A protein surface that mixes hydrophobic side chains with charges of both signs sets a binder an awkward problem: covering nonpolar surface pays, but pulling water away from a charged group costs energy unless a partner is supplied. This site, on a glutathione transferase from Mucorineae, is such a surface, and the binder is a helical miniprotein of 82 residues. All structures and binding outcomes here are computed predictions, not laboratory measurements.

Target sequence: MDKITLYYFLVANKVTLARGENVKLMLVDAGLDHKYVRVERDEWPNIKGKLQEKGAHSCTLPYIEVDNQRFFKTVPIMRYISTKLDGKYHGSTPEENQLLDVVCEVSDVWFDHLKISFAGSEEVKDNYTNNTLPAQIEMFEKFYADCKGPYLLGEKITYPDFLVYHMIDDGGAREKLKGTAPNLVKFVEAFEERPNIKNYLVSLA

Starting binder: GFNLETAFDNAENFRNYLKGFSPEKLQEIHILFTGDELDPDRFTRDDFQDFMRQVVRDDPDQIEALDRNLDENYDLFMDRVR

Here is the predicted structure of the unmutated complex.
């Protein structure tokens, strides 16, 4: 697979926050050589204009560039990468892949709540912590309880697992799993022990 | 207090909802939801509707309230970000 360049905003003062991390984690797990370019807010209008001149119709961040082609939208990018790797992060049946799509959409709702919480007042943040977050943990625990684990479909990691891991980490769920979400605990422990992921997480410390 | 589920029901609710965010934070939310910068000089009613629909996603009650009160809530939003 050709070298990949990942583009995403430098959001606030947190490098790993938001949609760029979902793609980054998957690139790392797959052992794919890549560059991660953080885009400043004042640079984006010019970059977007140049992408539009080259025929891009949905110019958003994140996007990847591979061999002078550009691919947009987080989950579509992840599906593209998995497909180029012979379905490495896909399910084996239409039924399994439909579930992957469902979990991706539900995790996007959780991320929307986090985005609101990130930008909001203390009252907004308290509502997220006390009401939204417990509900999300309960729902995702049920998804992960359906198979023996540790991943969504069982022993094979698939692309929604990267979204869910990111949400647990950035969404503030990690310290709230013990005692209430045993399958999510098992998932997080297994995810973080993947060789390439483990090395990446150590490099962030 | 603050409640996203009723934020679009009327202008008073939306005004109170907007108080939870500074103009700068509304910019950050726009980037996070749409992947694009909010330009107050070019931000149309259709742009506002598209943005808010991404916030409420597939909740039919919130979509209906948003669409019903679109004009007034757009004006309140633009007063906040200008």
């Amino acid at each position: 697979m050709d070298k990949i360049t990942l583009y995403y905003f430098l959001v606030a003062n947190k490098v790993t926050l938001a949609r760029g991390e979902n793609v980054k984690l998957m690139l790392v797990d797959a052992g794919l050589d890549h560059k991660y370019v953080r885009v400043e807010r004042d640079e984006w209008p010019n970059i977007k204009g140049k992408l539009q001149e080259k025929g891009a119709h949905s110019c958003t961040l994140p996007y990847i560039e591979v061999d002078n082609q550009r691919f947009f939208k987080t989950v579509p990018i992840m599906r593209y990468i998995s497909t180029k790797l012979d379905g490495k992060y896909h399910g084996s049946t239409p039924e399994e892949n439909q579930l992957l799509d469902v979990v991706c959409e539900v995790s996007d709702v959780w991320f929307d709540h986090l985005k609101i919480s990130f930008a909001g007042s203390e009252e907004v943040k308290d509502n997220y912590t006390n009401n939204t977050l417990p509900a999300q943990i309960e729902m995702f625990e049920k998804f992960y309880a359906d198979c023996k684990g540790p991943y969504l479909l069982g022993e094979k990691i698939t692309y929604p697992d990267f979204l869910v891991y990111h949400m647990i980490d950035d969404g503030g769920a990690r310290e709230k799993l013990k005692g209430t979400a045993p399958n999510l605990v098992k998932f997080v422990e297994a995810f973080e022990e993947r060789p390439n992921i483990k090395n990446y997480l150590v490099s962030l410390a | 207090g603050f409640n996203l589920e009723t934020a679009f029901d009327n202008a008073e609710n939306f005004r109170n909802y907007l108080k939870g965010f500074s103009p700068e934070k509304l910019q950050e939310i726009h980037i996070l939801f749409t992947g694009d910068e909010l330009d107050p000089d070019r931000f149309t009613r259709d742009d506002f509707q598209d943005f808010m629909r991404q916030v409420v996603r597939d909740d039919p009650d919130q979509i209906e309230a948003l669409d019903r009160n679109l004009d007034e809530n757009y004006d309140l939003f633009m007063d906040r970000v200008r």

The first variant combines Phe33Asp, Asp36Tyr and Gln54Tyr, and is predicted to bind worse than the start. The changes sit in the binder's helix 2, the following loop and helix 3, respectively. Neither design can be placed reliably on the target, so there are no contacts to explain the drop. The start remains the running best.

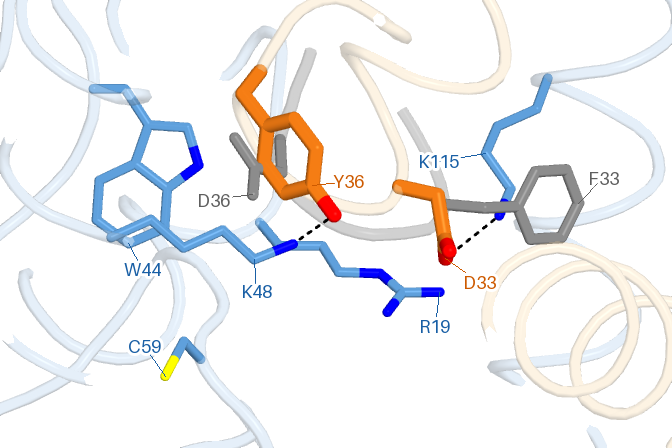
Asp36Tyr and Phe33Asp, with the old binder laid onto the new pose, old side chains in gray, new ones in orange, and target Arg19, Trp44, Lys48, Cys59 and Lys115 in blue. Only one of the repeated predictions is pictured each time, with dashes for its possible hydrogen bonds; the description keeps to bonds found in a majority of the models.

Following Ile31Phe, the binder is predicted to bind far more strongly. It now adopts a well-defined pose, with Phe31 in helix 2 against target Phe9 and Arg41. Isoleucine branches right beside the backbone, so phenylalanine probably suits the helix better while reaching further toward the target's ring and the long arginine side chain. This becomes the running best.

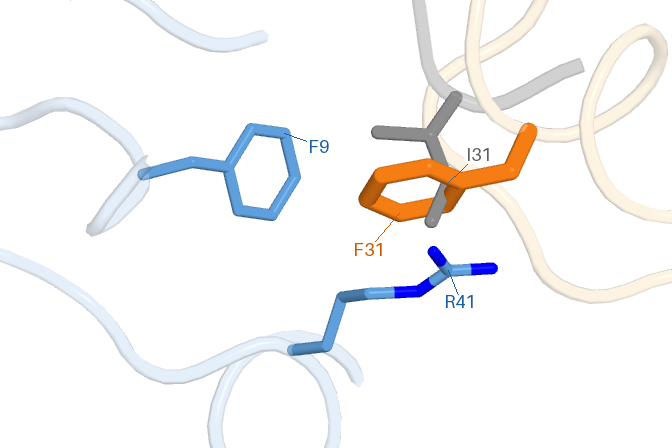
Ile31Phe beside target Phe9 and Arg41.

In the computed comparison, Ile29Leu strengthens binding. Ile29, also in helix 2, rests on target Ala119, whereas leucine reaches both Ala119 and Ile116. The two residues are isomers, so the gain likely comes from shape, perhaps helped by leucine's greater liking for helices. The running best now carries Ile31Phe and Ile29Leu.

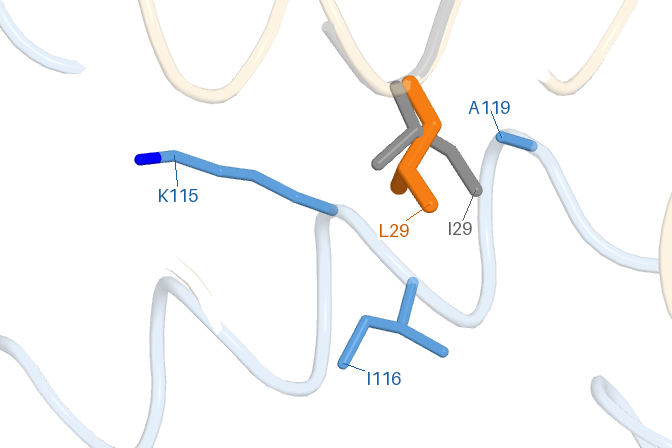
Ile29Leu with target Lys115, Ile116 and Ala119.

Against the running best, Phe31Trp with Leu32Pro and Gly35Asn comes out far worse in prediction. Beforehand, binder Phe31 meets target Phe9 and Arg41, binder Leu32 lies against target Lys115 and Phe118, and the backbone of binder Gly35 hydrogen-bonds to target Trp44. Afterward, no dependable pose remains. Proline inside a helix is an obvious suspect, but the bulkier tryptophan or the loss of a flexible loop glycine could also contribute.

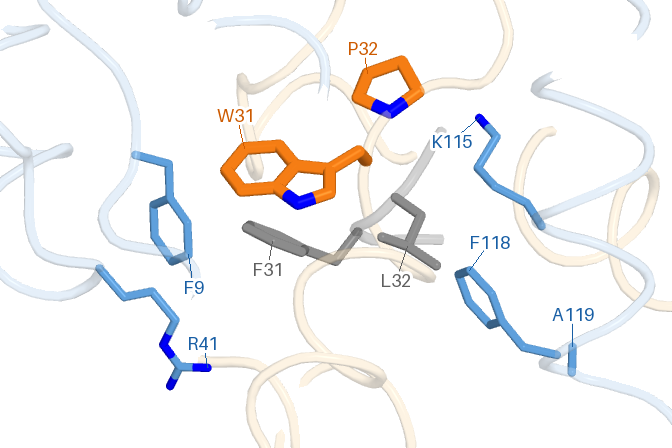
Phe31Trp and Leu32Pro with target Phe9, Arg41, Lys115, Phe118 and Ala119.

With Asn10Asp, Phe33His and Asp59Met, the binder is expected to bind more weakly. Phe33 spans target Asp112, Lys115 and Ile116, while the smaller, more polar histidine keeps only Lys115. In the binder's loops, position 10 makes no lasting contact either way, and Met59 just grazes target His113. The shrunken footprint at 33 is the likeliest cause, despite some new contacts elsewhere, though this variant does not isolate it.

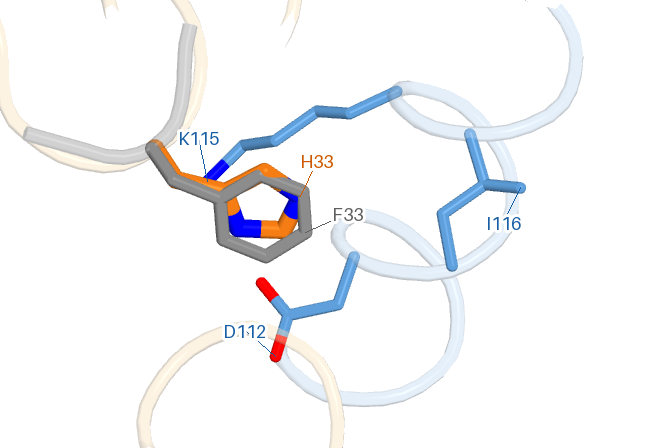
Phe33His with target Asp112, Lys115 and Ile116.

Lys25Gly, Phe31Leu and Asn73Phe together are predicted to leave binding about unchanged. Glycine gives up most of Lys25's contact with target Ala119, and position 73 in helix 4 stays out of the interface. Leu31 holds on to target Arg41 but loses Phe9. This suggests that an aromatic ring at 31 is not essential, although the other changes could be masking a cost. None is kept.

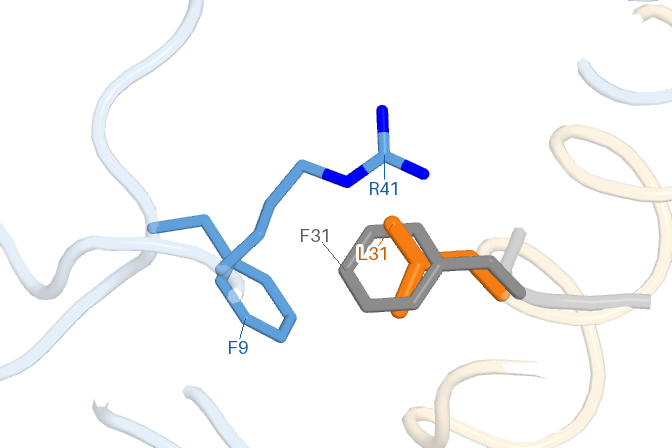
Phe31Leu beside target Phe9 and Arg41.

Compared with the running best, the combination of Glu28Phe, Leu32Phe and Phe33Ser is modelled as far worse. Position 28 trades a salt bridge with target Arg41 for packing against target Phe118. Phe32 keeps target Lys115 but loses Phe118, and little Ser33 only brushes Lys115. New contacts elsewhere apparently cannot make up for this, and the blame cannot be divided among these helix 2 changes.

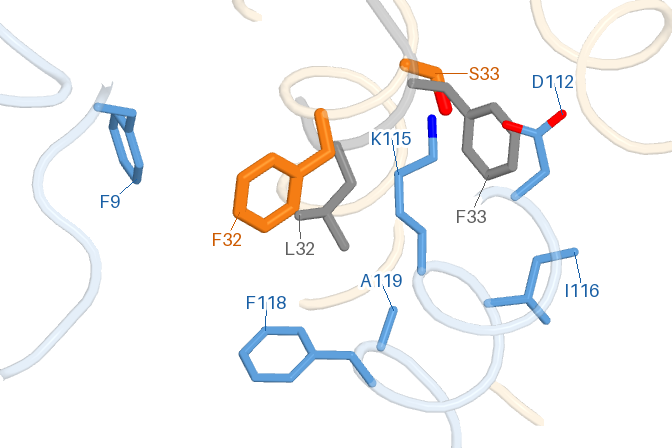
Leu32Phe and Phe33Ser with target Phe9, Asp112, Lys115, Ile116, Phe118 and Ala119.

After Asp59Met alone, predicted binding is about as strong as before. Neither side chain at this loop position holds a contact with the target. Nearby, binder Asp58 moves away from the like-charged target Glu105 and settles against target Val109, while binder Arg57 loses its packing with target Asp108. These shifts may cancel or simply matter little, and the running best stands.

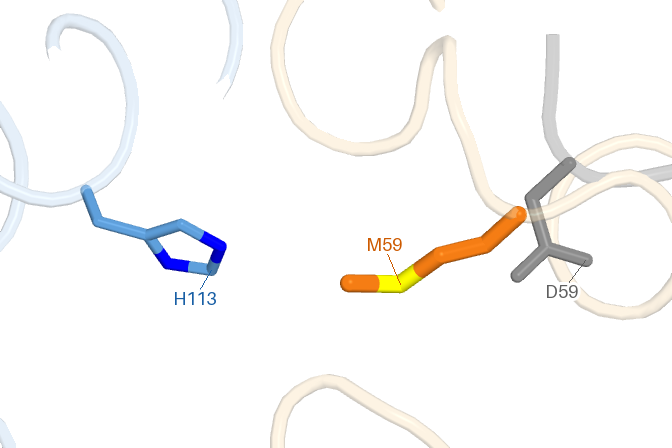
Asp59Met with target His113.

The calculation has Phe31Arg weakening binding. Arginine still lies against target Arg41, but it loses Phe9 and puts two positive charges side by side. Binder Glu37 also loses its salbridge partner, target Arg41, and the hydrogen bond from binder Gly35 to target Trp44 goes. Since leucine seems tolerated without touching Phe9, repulsion is a better explanation than the missing ring.

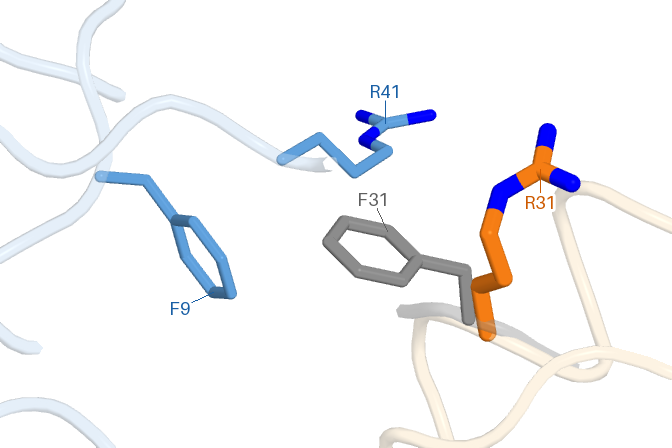
Phe31Arg beside target Phe9 and Arg41.

Set against the running best, Glu28Lys is predicted to be far worse. Glutamate forms a salt bridge with target Arg41, whereas lysine only skims target Phe118 and Ala119. Binder Gly35 again loses its hydrogen bond to target Trp44. Reversing the charge probably removes an attraction that helps position helix 2, and supplies almost nothing in return.

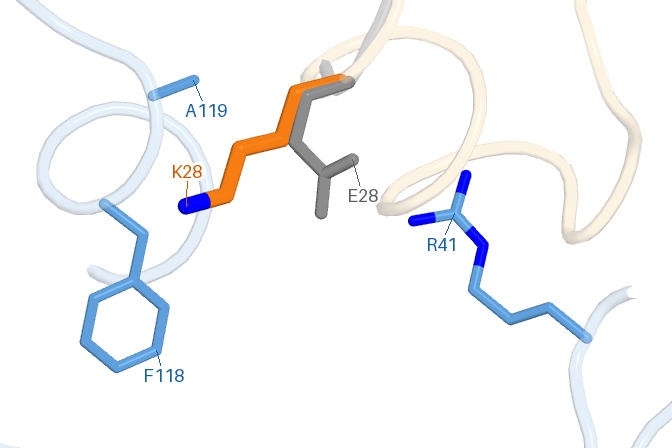
Glu28Lys with target Arg41, Phe118 and Ala119.

Following Phe33Lys, modelled binding is far weaker. Lysine keeps contact with target Asp112 and Lys115 and even adds a salt bridge to Asp112, but it no longer packs against target Ile116. An ion pair has to repay the cost of desolvating both charges, and here it seems a poor exchange for a ring covering nonpolar surface.

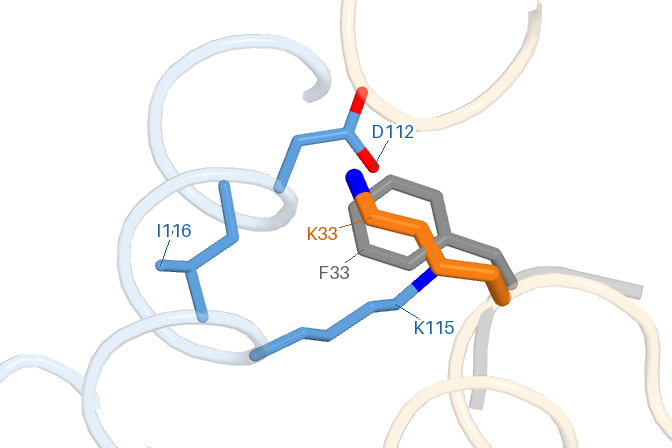
Phe33Lys with target Asp112, Lys115 and Ile116.

Phe33Arg is predicted to weaken binding. Arginine also pairs with target Asp112, but the packing that phenylalanine provides is gone. Meanwhile binder Arg57 loses its own salt bridge to Asp112, so the new pair appears merely to replace an existing one. Like histidine, serine and lysine, arginine loses target Ile116, which points to hydrophobic coverage as the main job of position 33.

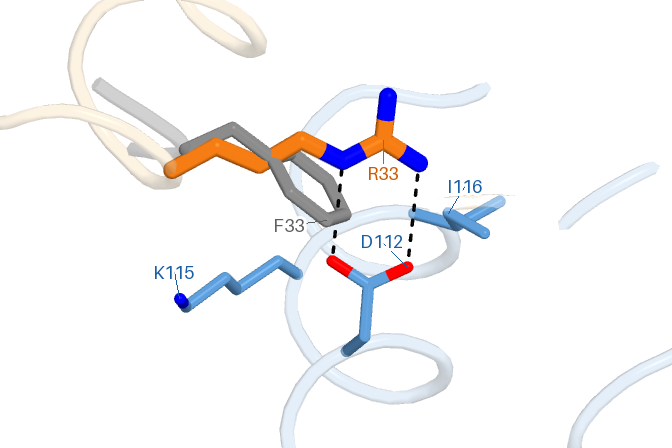
Phe33Arg with target Asp112, Lys115 and Ile116.

Relative to the running best, Leu32Glu gives worse computed binding. Leucine touches both target Lys115 and Phe118, and glutamate retains only Lys115. You might expect an acid to profit from a neighbouring lysine, but no salt bridge appears. The position seems better suited to a nonpolar group lying between the lysine's carbon chain and the aromatic ring.

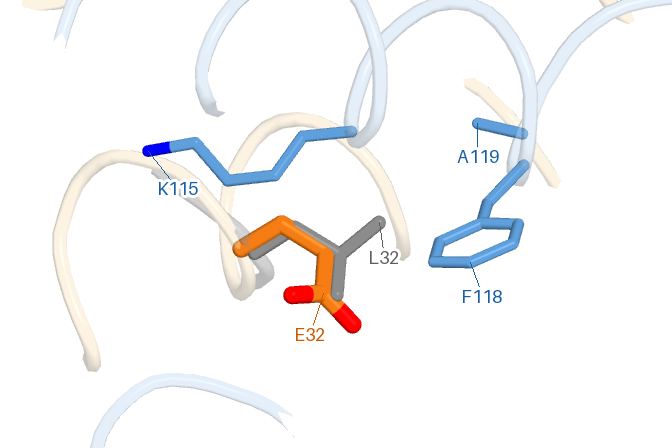
Leu32Glu with target Lys115, Phe118 and Ala119.

With Asp36Ser, the binder is expected to bind about as well as before. This loop residue loses its salt bridge to target Lys48, serine finds no stable partner, and neighbouring Gly35 loses its hydrogen bond to target Trp44. Both interactions therefore look dispensable, perhaps because water substitutes readily, though shifts around binder Asp58 may compensate. The running best keeps Asp36.

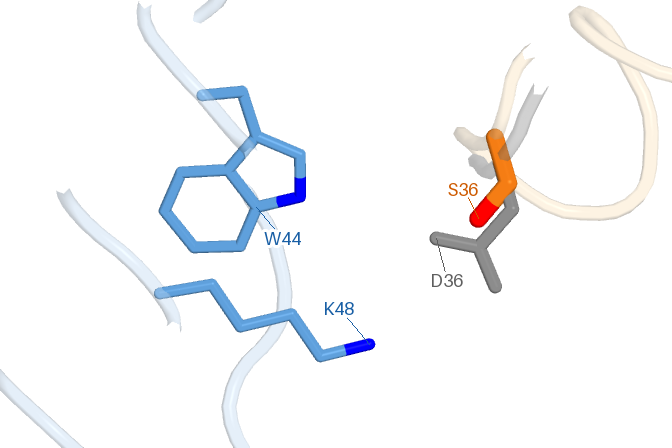
Asp36Ser with target Trp44 and Lys48.

In the modelling, Glu28Trp weakens binding. Tryptophan lies against target Arg41 and Phe118 but cannot reproduce glutamate's salt bridge to the arginine. That packing, with no added positive charge, may explain why the penalty is milder than for lysine. Even so, charge pairing appears to be worth more than bulk at this position.

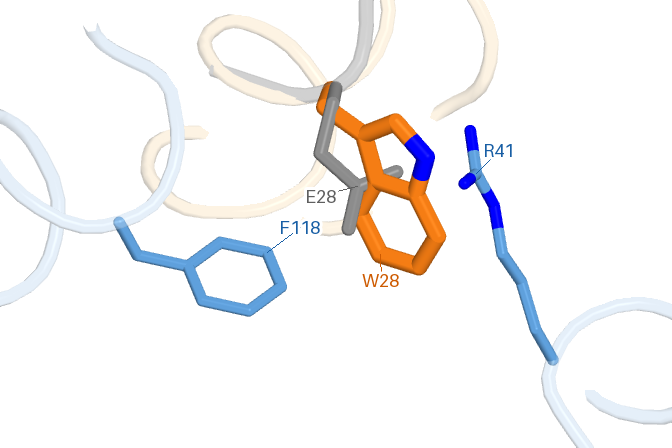
Glu28Trp with target Arg41 and Phe118.

Against the running best, Lys25Gly with Gln27Lys and Asp59Met is predicted to be better. In helix 2, Gly25 keeps only a trace of lysine's contact with target Ala119, and position 27 has no persistent contact before or after. Neither does position 59, and the shifts at binder Arg57 and Asp58 match those from Asp59Met alone, which is neutral. The contacts do not explain this gain, and no single change can claim it. All three enter the running best.

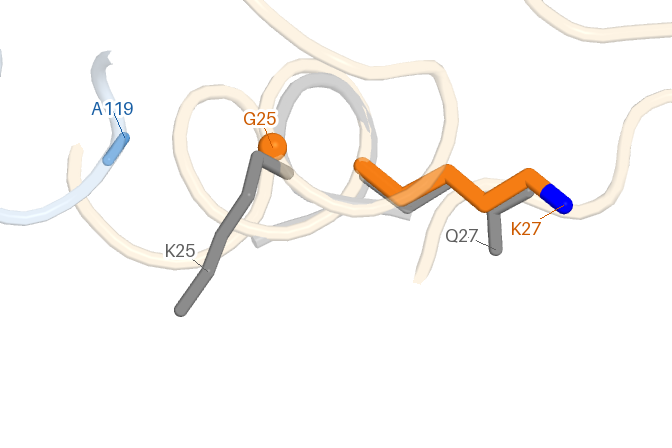
Lys25Gly and Gln27Lys with target Ala119.

Following Leu4Tyr, predicted binding stays about level with the new running best. Leu4, in the binder's N-terminal loop, hardly reaches target Ile116, while tyrosine packs against both His113 and Ile116. Binder Phe2 gains a backbone hydrogen bond to target Glu123, and binder Val55 also meets Ile116. Extra contact evidently need not improve the prediction, and the change is not kept.

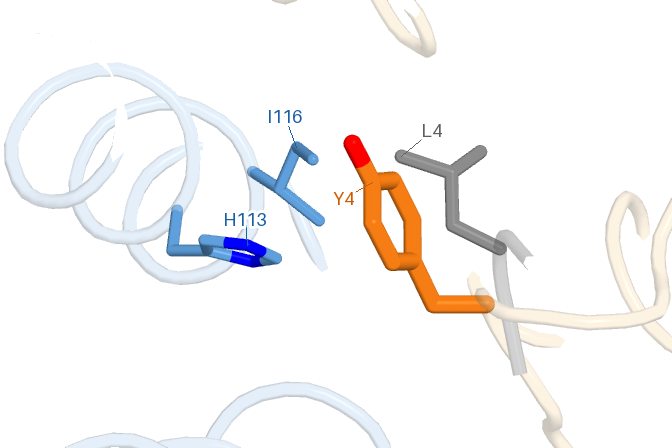
Leu4Tyr with target His113 and Ile116.

The best design overall carries Lys25Gly, Gln27Lys, Ile29Leu, Ile31Phe and Asp59Met. It is predicted to bind far better than the start, with a confidently modelled interface.

Final binder: GFNLETAFDNAENFRNYLKGFSPEGLKELHFLFTGDELDPDRFTRDDFQDFMRQVVRDMPDQIEALDRNLDENYDLFMDRVR

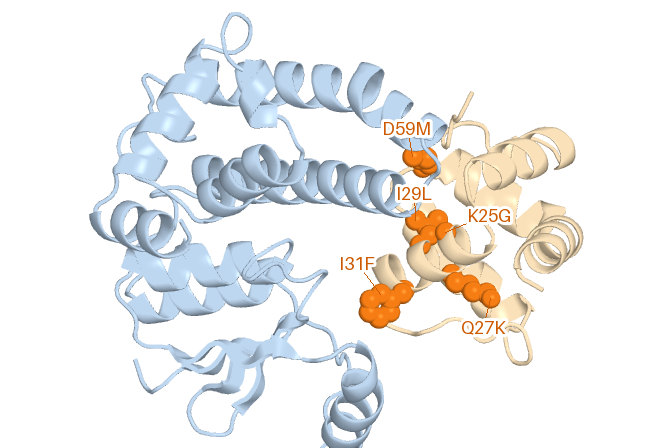
The whole final complex, with the target in pale blue, the binder in pale orange, and side chains that differ from the start as orange spheres.

For this target, the predictions favor a hydrophobic face on helix 2 with one well-placed acid. On the binder, that means leucine at 29 against target Ile116 and Ala119, leucine at 32 against target Lys115 and Phe118, and phenylalanine at 33 across target Asp112, Lys115 and Ile116. Position 31 does well with phenylalanine against target Phe9 and Arg41, with leucine a possible alternative. The acid is Glu28, paired with target Arg41.

Around that core, binder Phe21 covers target Ile116, Ala119 and Gly120, binder Gly20 hydrogen-bonds to target Ser121, and binder Phe2 meets target Val124. Binder Glu37 and Arg57 pair with target Arg41 and Asp112, respectively. None of these binder positions is varied, so their worth is untested, while the salt bridge from binder Asp36 to target Lys48 looks optional.

The predictions argue against isoleucine at 29 or 31, a positive charge at 28 or 31 beside target Arg41, and probably proline within helix 2. They also disfavor trading Glu28 for a large aromatic, or replacing the hydrophobic residues at 32 and 33 with charged ones, even when the target offers an opposite charge next door.